Client: How does a binder hold on to a surface where bulky aromatic rings sit among charged side chains? It has to cover the rings without leaving buried charges unpaired. My target, a HEAT repeat domain-containing protein from Microbulbifer, poses that problem, and I have a 67-residue helical minibinder to start from.

The target is: MKDPQFDTWIDWLNSSNWRTFEDGFQCLMQSIDQHVEFIVPLMLKEESPDMRAKYIELIGYASGKKYIPLLADELKSTHRDVRAWAYVMLHDKEFVEAKAIVASFELEHPNEDFLVG

The starting binder is: MTREERIERVIRQLVRAVRENPDLDLDELYDLRLDVIAAAGLDATDDELKRVFAHLRVARRRARRRA

Here is the predicted structure of the unmutated complex.
Amino acid sequence: MKDPQFDTWIDWLNSSNWRTFEDGFQCLMQSIDQHVEFIVPLMLKEESPDMRAKYIELIGYASGKKYIPLLADELKSTHRDVRAWAYVMLHDKEFVEAKAIVASFELEHPNEDFLVG
Amino acid sequence: MTREERIERVIRQLVRAVRENPDLDLDELYDLRLDVIAAAGLDATDDELKRVFAHLRVARRRARRRA
Repeated sequence: MKDPQFDTWIDWLNSSNWRTFEDGFQCLMQSIDQHVEFIVPLMLKEESPDMRAKYIELIGYASGKKYIPLLADELKSTHRDVRAWAYVMLHDKEFVEAKAIVASFELEHPNEDFLVG
Repeated sequence: MTREERIERVIRQLVRAVRENPDLDLDELYDLRLDVIAAAGLDATDDELKRVFAHLRVARRRARRRA
């Protein structure tokens, strides 16, 4: 069930004010299991690599393994920021499926350092 | 040292501090980030500030999961 303030928090992610952005992000992050199903379509249609990466980070905080295949798809992006955040969030998952995806990605991309940026 | 290398060094320093102090609240993290960036001599852009803080969000979540 969507929180009545969900759309407001999403709007705050578009703010140029750093604290407003972070407040929205924190509210979404703290309620991610409630809202991840509504964030996925926003991520899929997002054309800005920077904003798409923010949605990827949020989706990555969701519990369980349901969204591991979605994050794995984003490892194929032509945009470094998108690949980097998909990698970071998959690397944090405590599931064999995510560990296998990360290992394969690391073999195919030995020269990319994503953990710092 | 390039600007990117300096930012990455700041990120590593801050991530270490968060791991060692898992109870820091968001205001304390904001202040710590500003202090470390200033000590590194960086006039960080809004995008750089957001990027640095994203690594702190991940580190804080990792540290609190371990608690």

Consultant: Every structure and binding outcome discussed here is computed, not measured. In the starting model, binder helices 2 and 3 lie against target aromatics such as W18, F25 and W85, and target acids E22, E57 and D92. Each mutant is built on the running best and compared with it.

Client: Take R57->V. Binder R57, on helix 3, rests against target E22 and F25 and forms salt bridges with target E22 and E57.

Consultant: The mutant is predicted to bind far worse. Valine reaches only target E22, both salt bridges vanish, and the binder shifts its position. This acidic patch probably calls for a long, positively charged side chain.

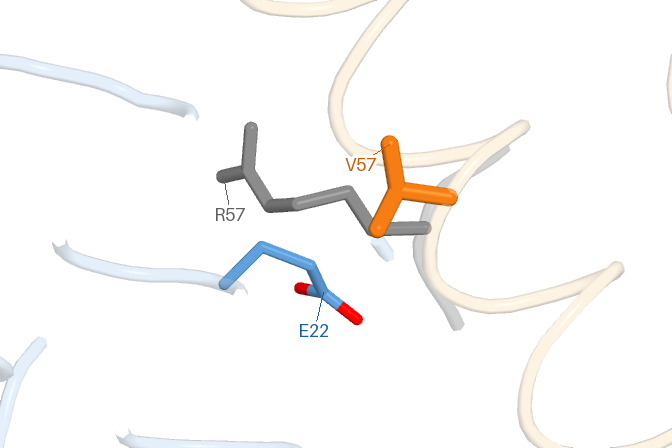
R57->V beside target E22, with the old binder laid onto the new pose, the old side chain in gray, the new in orange and the target in blue. Here and below, any dashes link polar atoms that lie close in one sampled model; the description keeps to bonds found in a majority of the models.

Client: What about K50->A? This helix 3 lysine touches target W18 and F21.

Consultant: It is predicted to be neutral, and the running best keeps its lysine. Alanine makes no lasting target contact, while binder D27 gains a salt bridge with target R19. Either the lysine contributes little or the new pairing offsets its loss.

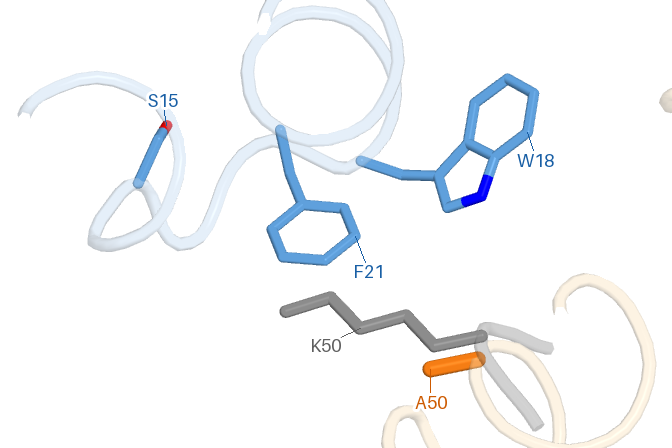
K50->A with target S15, W18 and F21.

Client: On helix 1, binder I11 has no consistent contact with the target. What does I11->Y do?

Consultant: The modelled interface deteriorates. Tyrosine hydrogen-bonds to the backbone of target G117, but among other rearrangements, binder H55 loses its hydrogen bond to the backbone of target L115 and binder F53 leaves target E22. Accommodating the ring may cost more than the new bond returns.

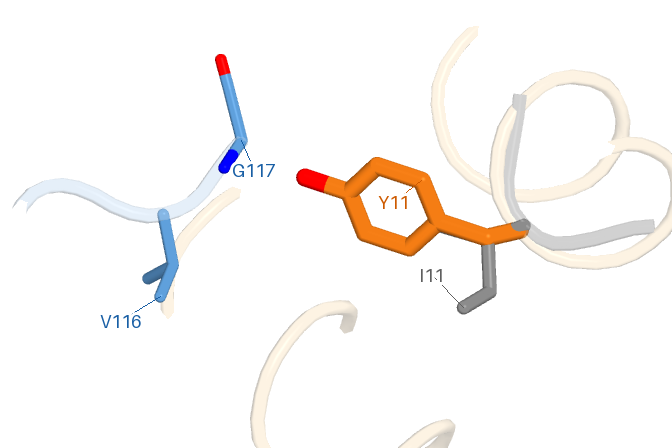
I11->Y near target V116 and G117, with the old binder laid onto the new pose.

Client: And R57->Y, replacing the arginine that pairs with target E22 and E57?

Consultant: That is predicted to be very harmful. The binder cannot be placed reliably, so there are no new contacts to interpret. Together with valine, this suggests that neither hydrophobicity nor bulk substitutes for arginine's charge and reach.

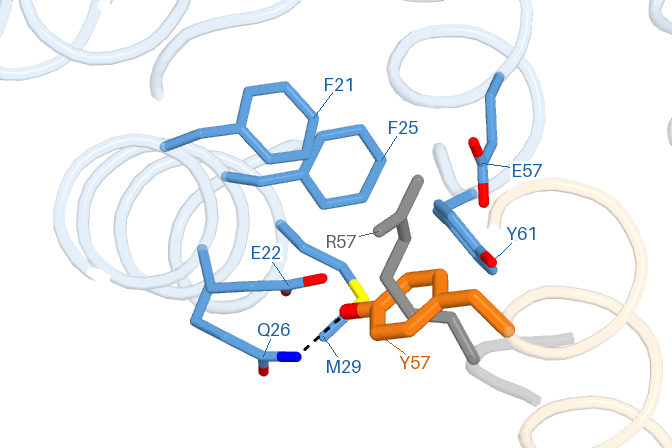
R57->Y among target residues including E22, F25 and E57.

Client: Binder Y30, on helix 2, lies against target W18, R19 and E22. How does Y30->I fare?

Consultant: The modelled interface improves, and this becomes the running best. Isoleucine touches only target W18. Elsewhere, binder I11 meets target L115, and binder R19 hydrogen-bonds to the backbone of target G117. A more compact hydrophobic residue may let the whole binder settle more favorably.

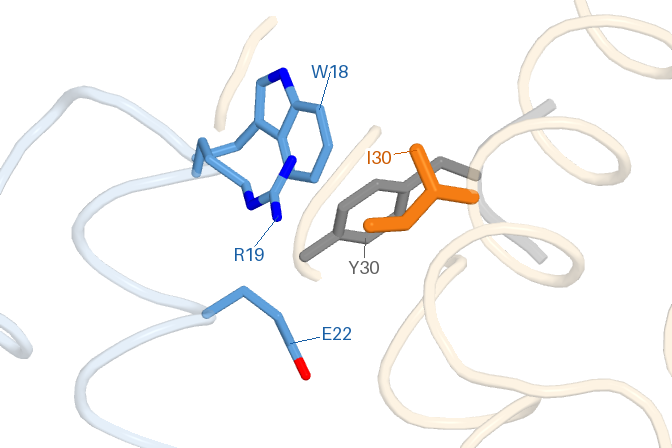
Y30->I with target W18, R19 and E22.

Client: Suppose that isoleucine, now against target W18, undergoes I30->P.

Consultant: The mutation is predicted to be deleterious, so isoleucine stays. Proline has no persistent target contact, and binder L26 and R33 lose their contacts with target Q26 and W18, respectively. Lacking a backbone amide hydrogen, proline probably distorts helix 2.

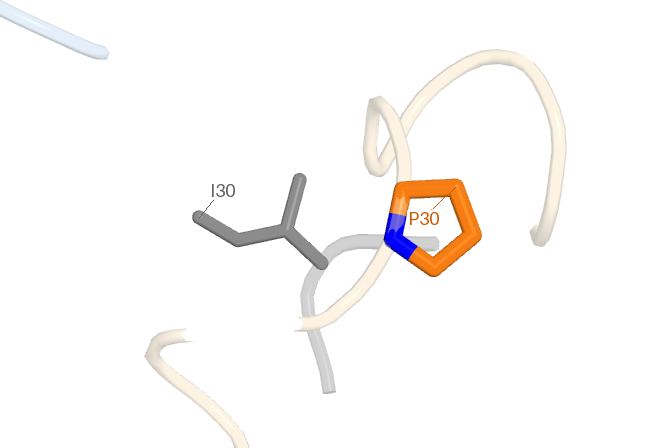
I30->P, with the old binder laid onto the new pose and no target residue near enough to draw.

Client: Binder I11 now leans on target L115. What happens with I11->F?

Consultant: The modelled interface deteriorates sharply. Phenylalanine only grazes target V116, binder I30 parts from target W18, and binder H55 parts from target L115. Both aromatic replacements at position 11 fare poorly, which suggests that a large ring disturbs how the binder sits.

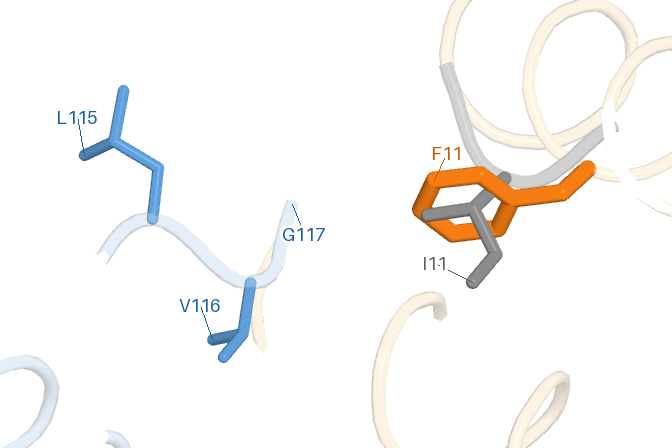
I11->F with target L115, V116 and G117.

Client: Consider D27->E/L49->H. Binder D27, on helix 2, pairs with target R19, and binder L49, on helix 3, touches target W18.

Consultant: Together they are predicted to be beneficial, and both carry forward. Binder H49 stays against target W18, which binder L34 now also reaches. Binder E27 has no stable target partner, and the hydrogen bond to target G117 disappears. Histidine's ring might suit the tryptophan, but neither mutation can be credited alone.

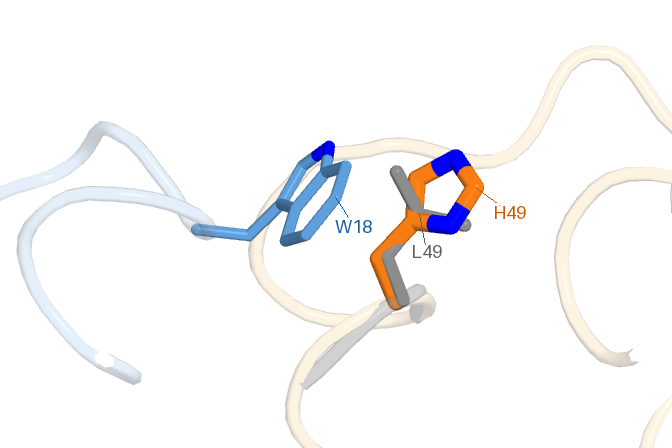
L49->H beside target W18.

Client: What of the charge reversal E8->R? In the running best, this helix 1 glutamate contacts target L115.

Consultant: It is predicted to bind worse. The arginine touches target V116 but comes close to target R80, so repulsion between like charges is a plausible cause. Binder D46 also loses its contact with target N17 and its hydrogen bond to the backbone of target W18.

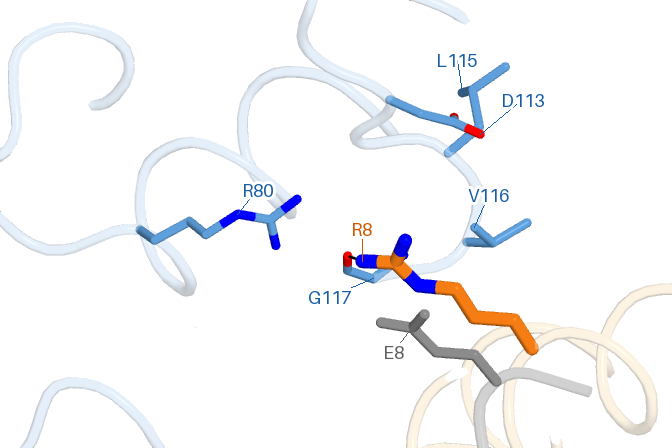
E8->R with target R80, D113, L115, V116 and G117.

Client: How about H49->L/R62->H, both on helix 3? Binder H49 touches target W18, and binder R62 forms a salt bridge with target D92.

Consultant: The pair is predicted to be strongly deleterious. Leucine still contacts target W18, but binder H62 scarcely reaches target D92. A new salt bridge from binder R65 to target E94 does not make up the difference. Losing the arginine's charge pairing is a likely contributor, though the reversion at position 49 may share the blame.

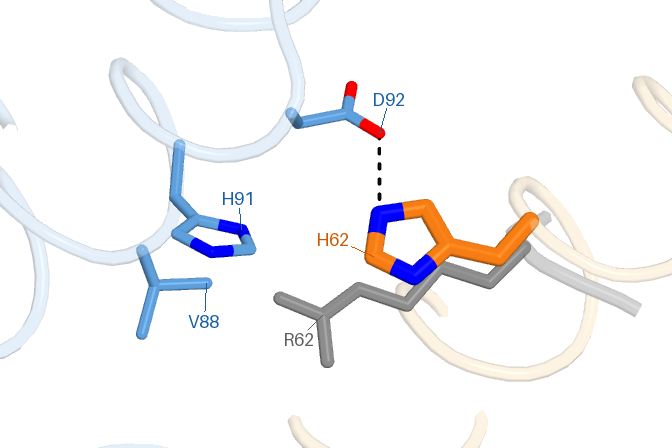
R62->H with target V88, H91 and D92.

Client: Binder R33, on helix 2, sits against target W18. What does R33->M bring?

Consultant: This mutant is predicted to bind better and becomes the running best. Methionine keeps the contact with target W18, although binder L34 leaves that ring and binder R65 loses a salt bridge with target D92. The contacts alone don't explain the gain; perhaps a flexible, uncharged chain covers the tryptophan at a lower cost in shedding water.

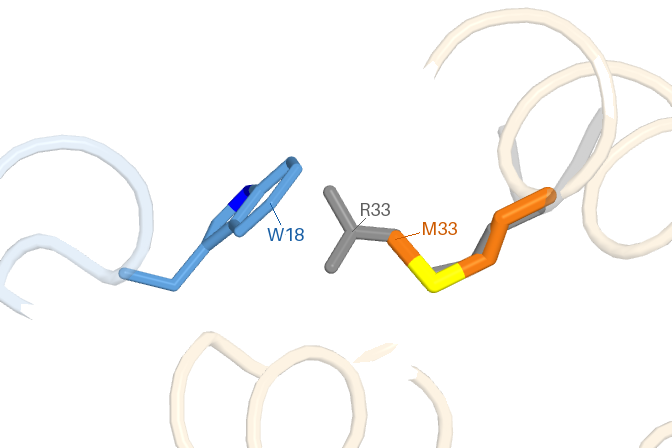
R33->M beside target W18.

Client: And R12->F? This helix 1 arginine forms a salt bridge with target D113 and touches target L115.

Consultant: It is predicted to be harmless, though it isn't adopted. Phenylalanine holds neither contact, so they appear dispensable. Salt bridges exposed to water often contribute little, which could be the case here.

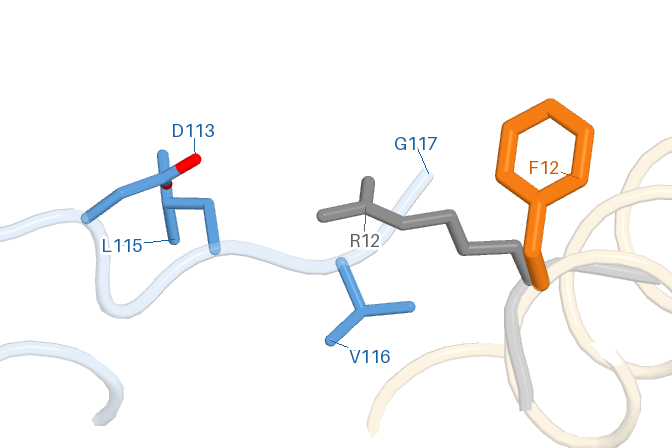
R12->F with target D113, L115, V116 and G117.

Client: Binder I30 currently touches target W18 and R19. What is the verdict on I30->D?

Consultant: The mutation is predicted to be harmful, even though aspartate stays beside target W18 and gains a salt bridge with target R19. A carboxylate is probably a poorer cover for the ring, and aspartate is also less favorable within a helix.

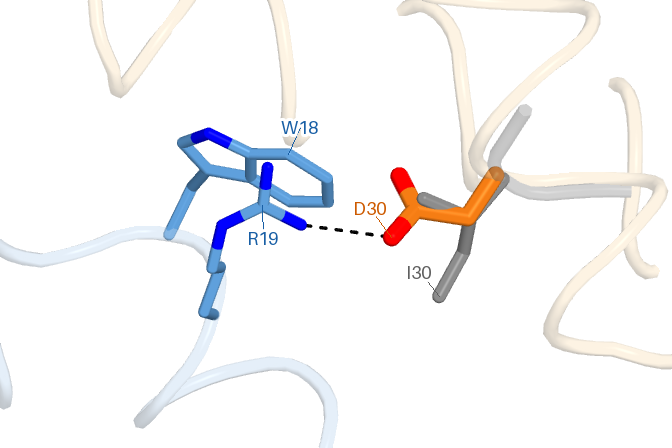
I30->D with target W18 and R19.

Client: Take E8->D/R61->Y. Binder E8 rests on target L115, and binder R61, on helix 3, rests on target Y61.

Consultant: Here the modelled interface deteriorates. The shorter aspartate just brushes target L115, while the binder's new tyrosine maintains contact with target Y61. Lost reach at position 8 or lost charge at position 61 could be responsible, but the two cannot be separated.

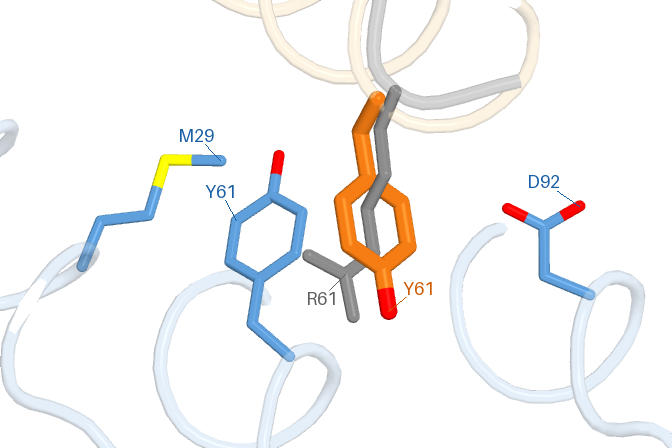
R61->Y with target M29, Y61 and D92.

Client: Binder F53, on helix 3, contacts target E22. How does F53->M compare?

Consultant: The modelled interface is about as good as before, and phenylalanine stays. Methionine touches target W18 as well as E22, and binder R65 pairs with target E94. Either hydrophobic side chain seems to fill the space, and the extra contacts bring no evident benefit.

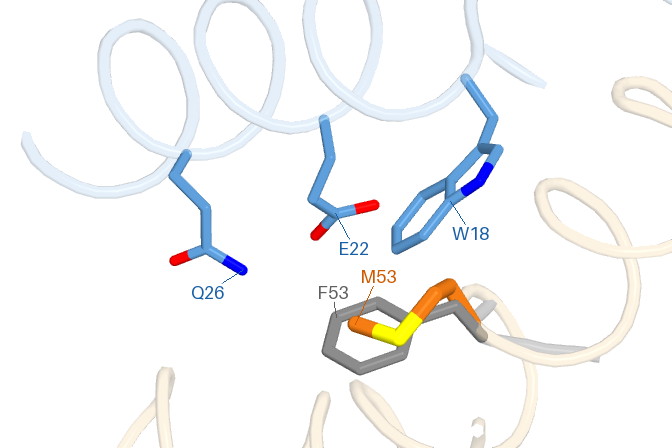
F53->M with target W18, E22 and Q26.

Client: What about H55->Y, where the helix 3 histidine lies against target W85 and L115?

Consultant: That swap is predicted to be neutral, leaving the running best unchanged. Tyrosine touches the same target residues, so either ring apparently serves.

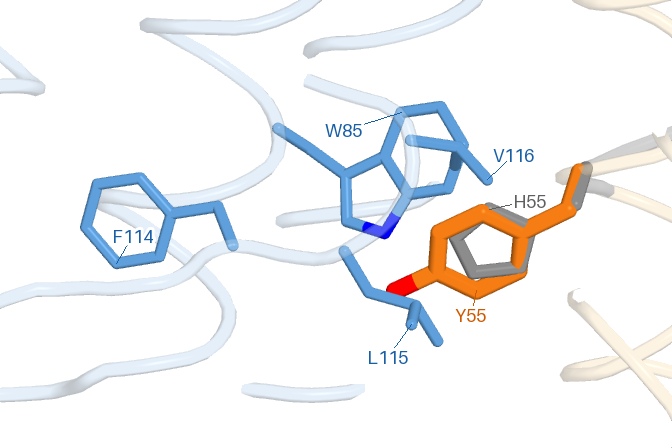
H55->Y with target W85, F114, L115 and V116.

Client: Which design comes out best overall?

Consultant: The one carrying D27->E/Y30->I/R33->M/L49->H. It is predicted to bind far better than the start, and its interface is modelled with confidence.

Its sequence is: MTREERIERVIRQLVRAVRENPDLDLEELIDLMLDVIAAAGLDATDDEHKRVFAHLRVARRRARRRA

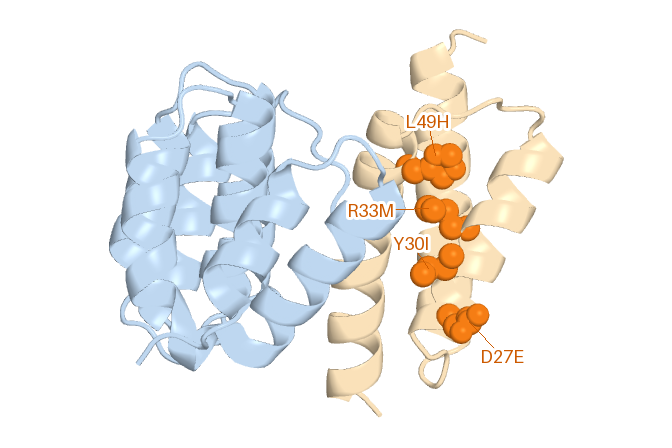
The whole final complex, with the target in pale blue, the binder in pale orange and side chains that differ from the start as orange spheres.

Client: So what does this target want from a binder?

Consultant: The predictions favor long, positive side chains on helix 3 facing the target's acids. The clearest case is binder R57 with target E22 and E57. Binder R62 with target D92 probably matters too, though that evidence comes from a double mutant. Nearby, binder A54 and V58 supply nonpolar contact with target W85, but their importance is untested.

Around target W18, the predictions favor moderately sized hydrophobic residues, namely binder I30 and M33, with H49 supported only alongside E27. Near target L115, they favor keeping binder I11. Binder positions 12, 50, 53 and 55 each tolerate the one replacement tried.

They disfavor valine or tyrosine at binder position 57, aromatic rings at 11, proline or aspartate at 30, and a positive charge at 8, close to target R80. An added salt bridge or hydrogen bond is no guarantee of better predicted binding, since the side chain must also suit its neighbors.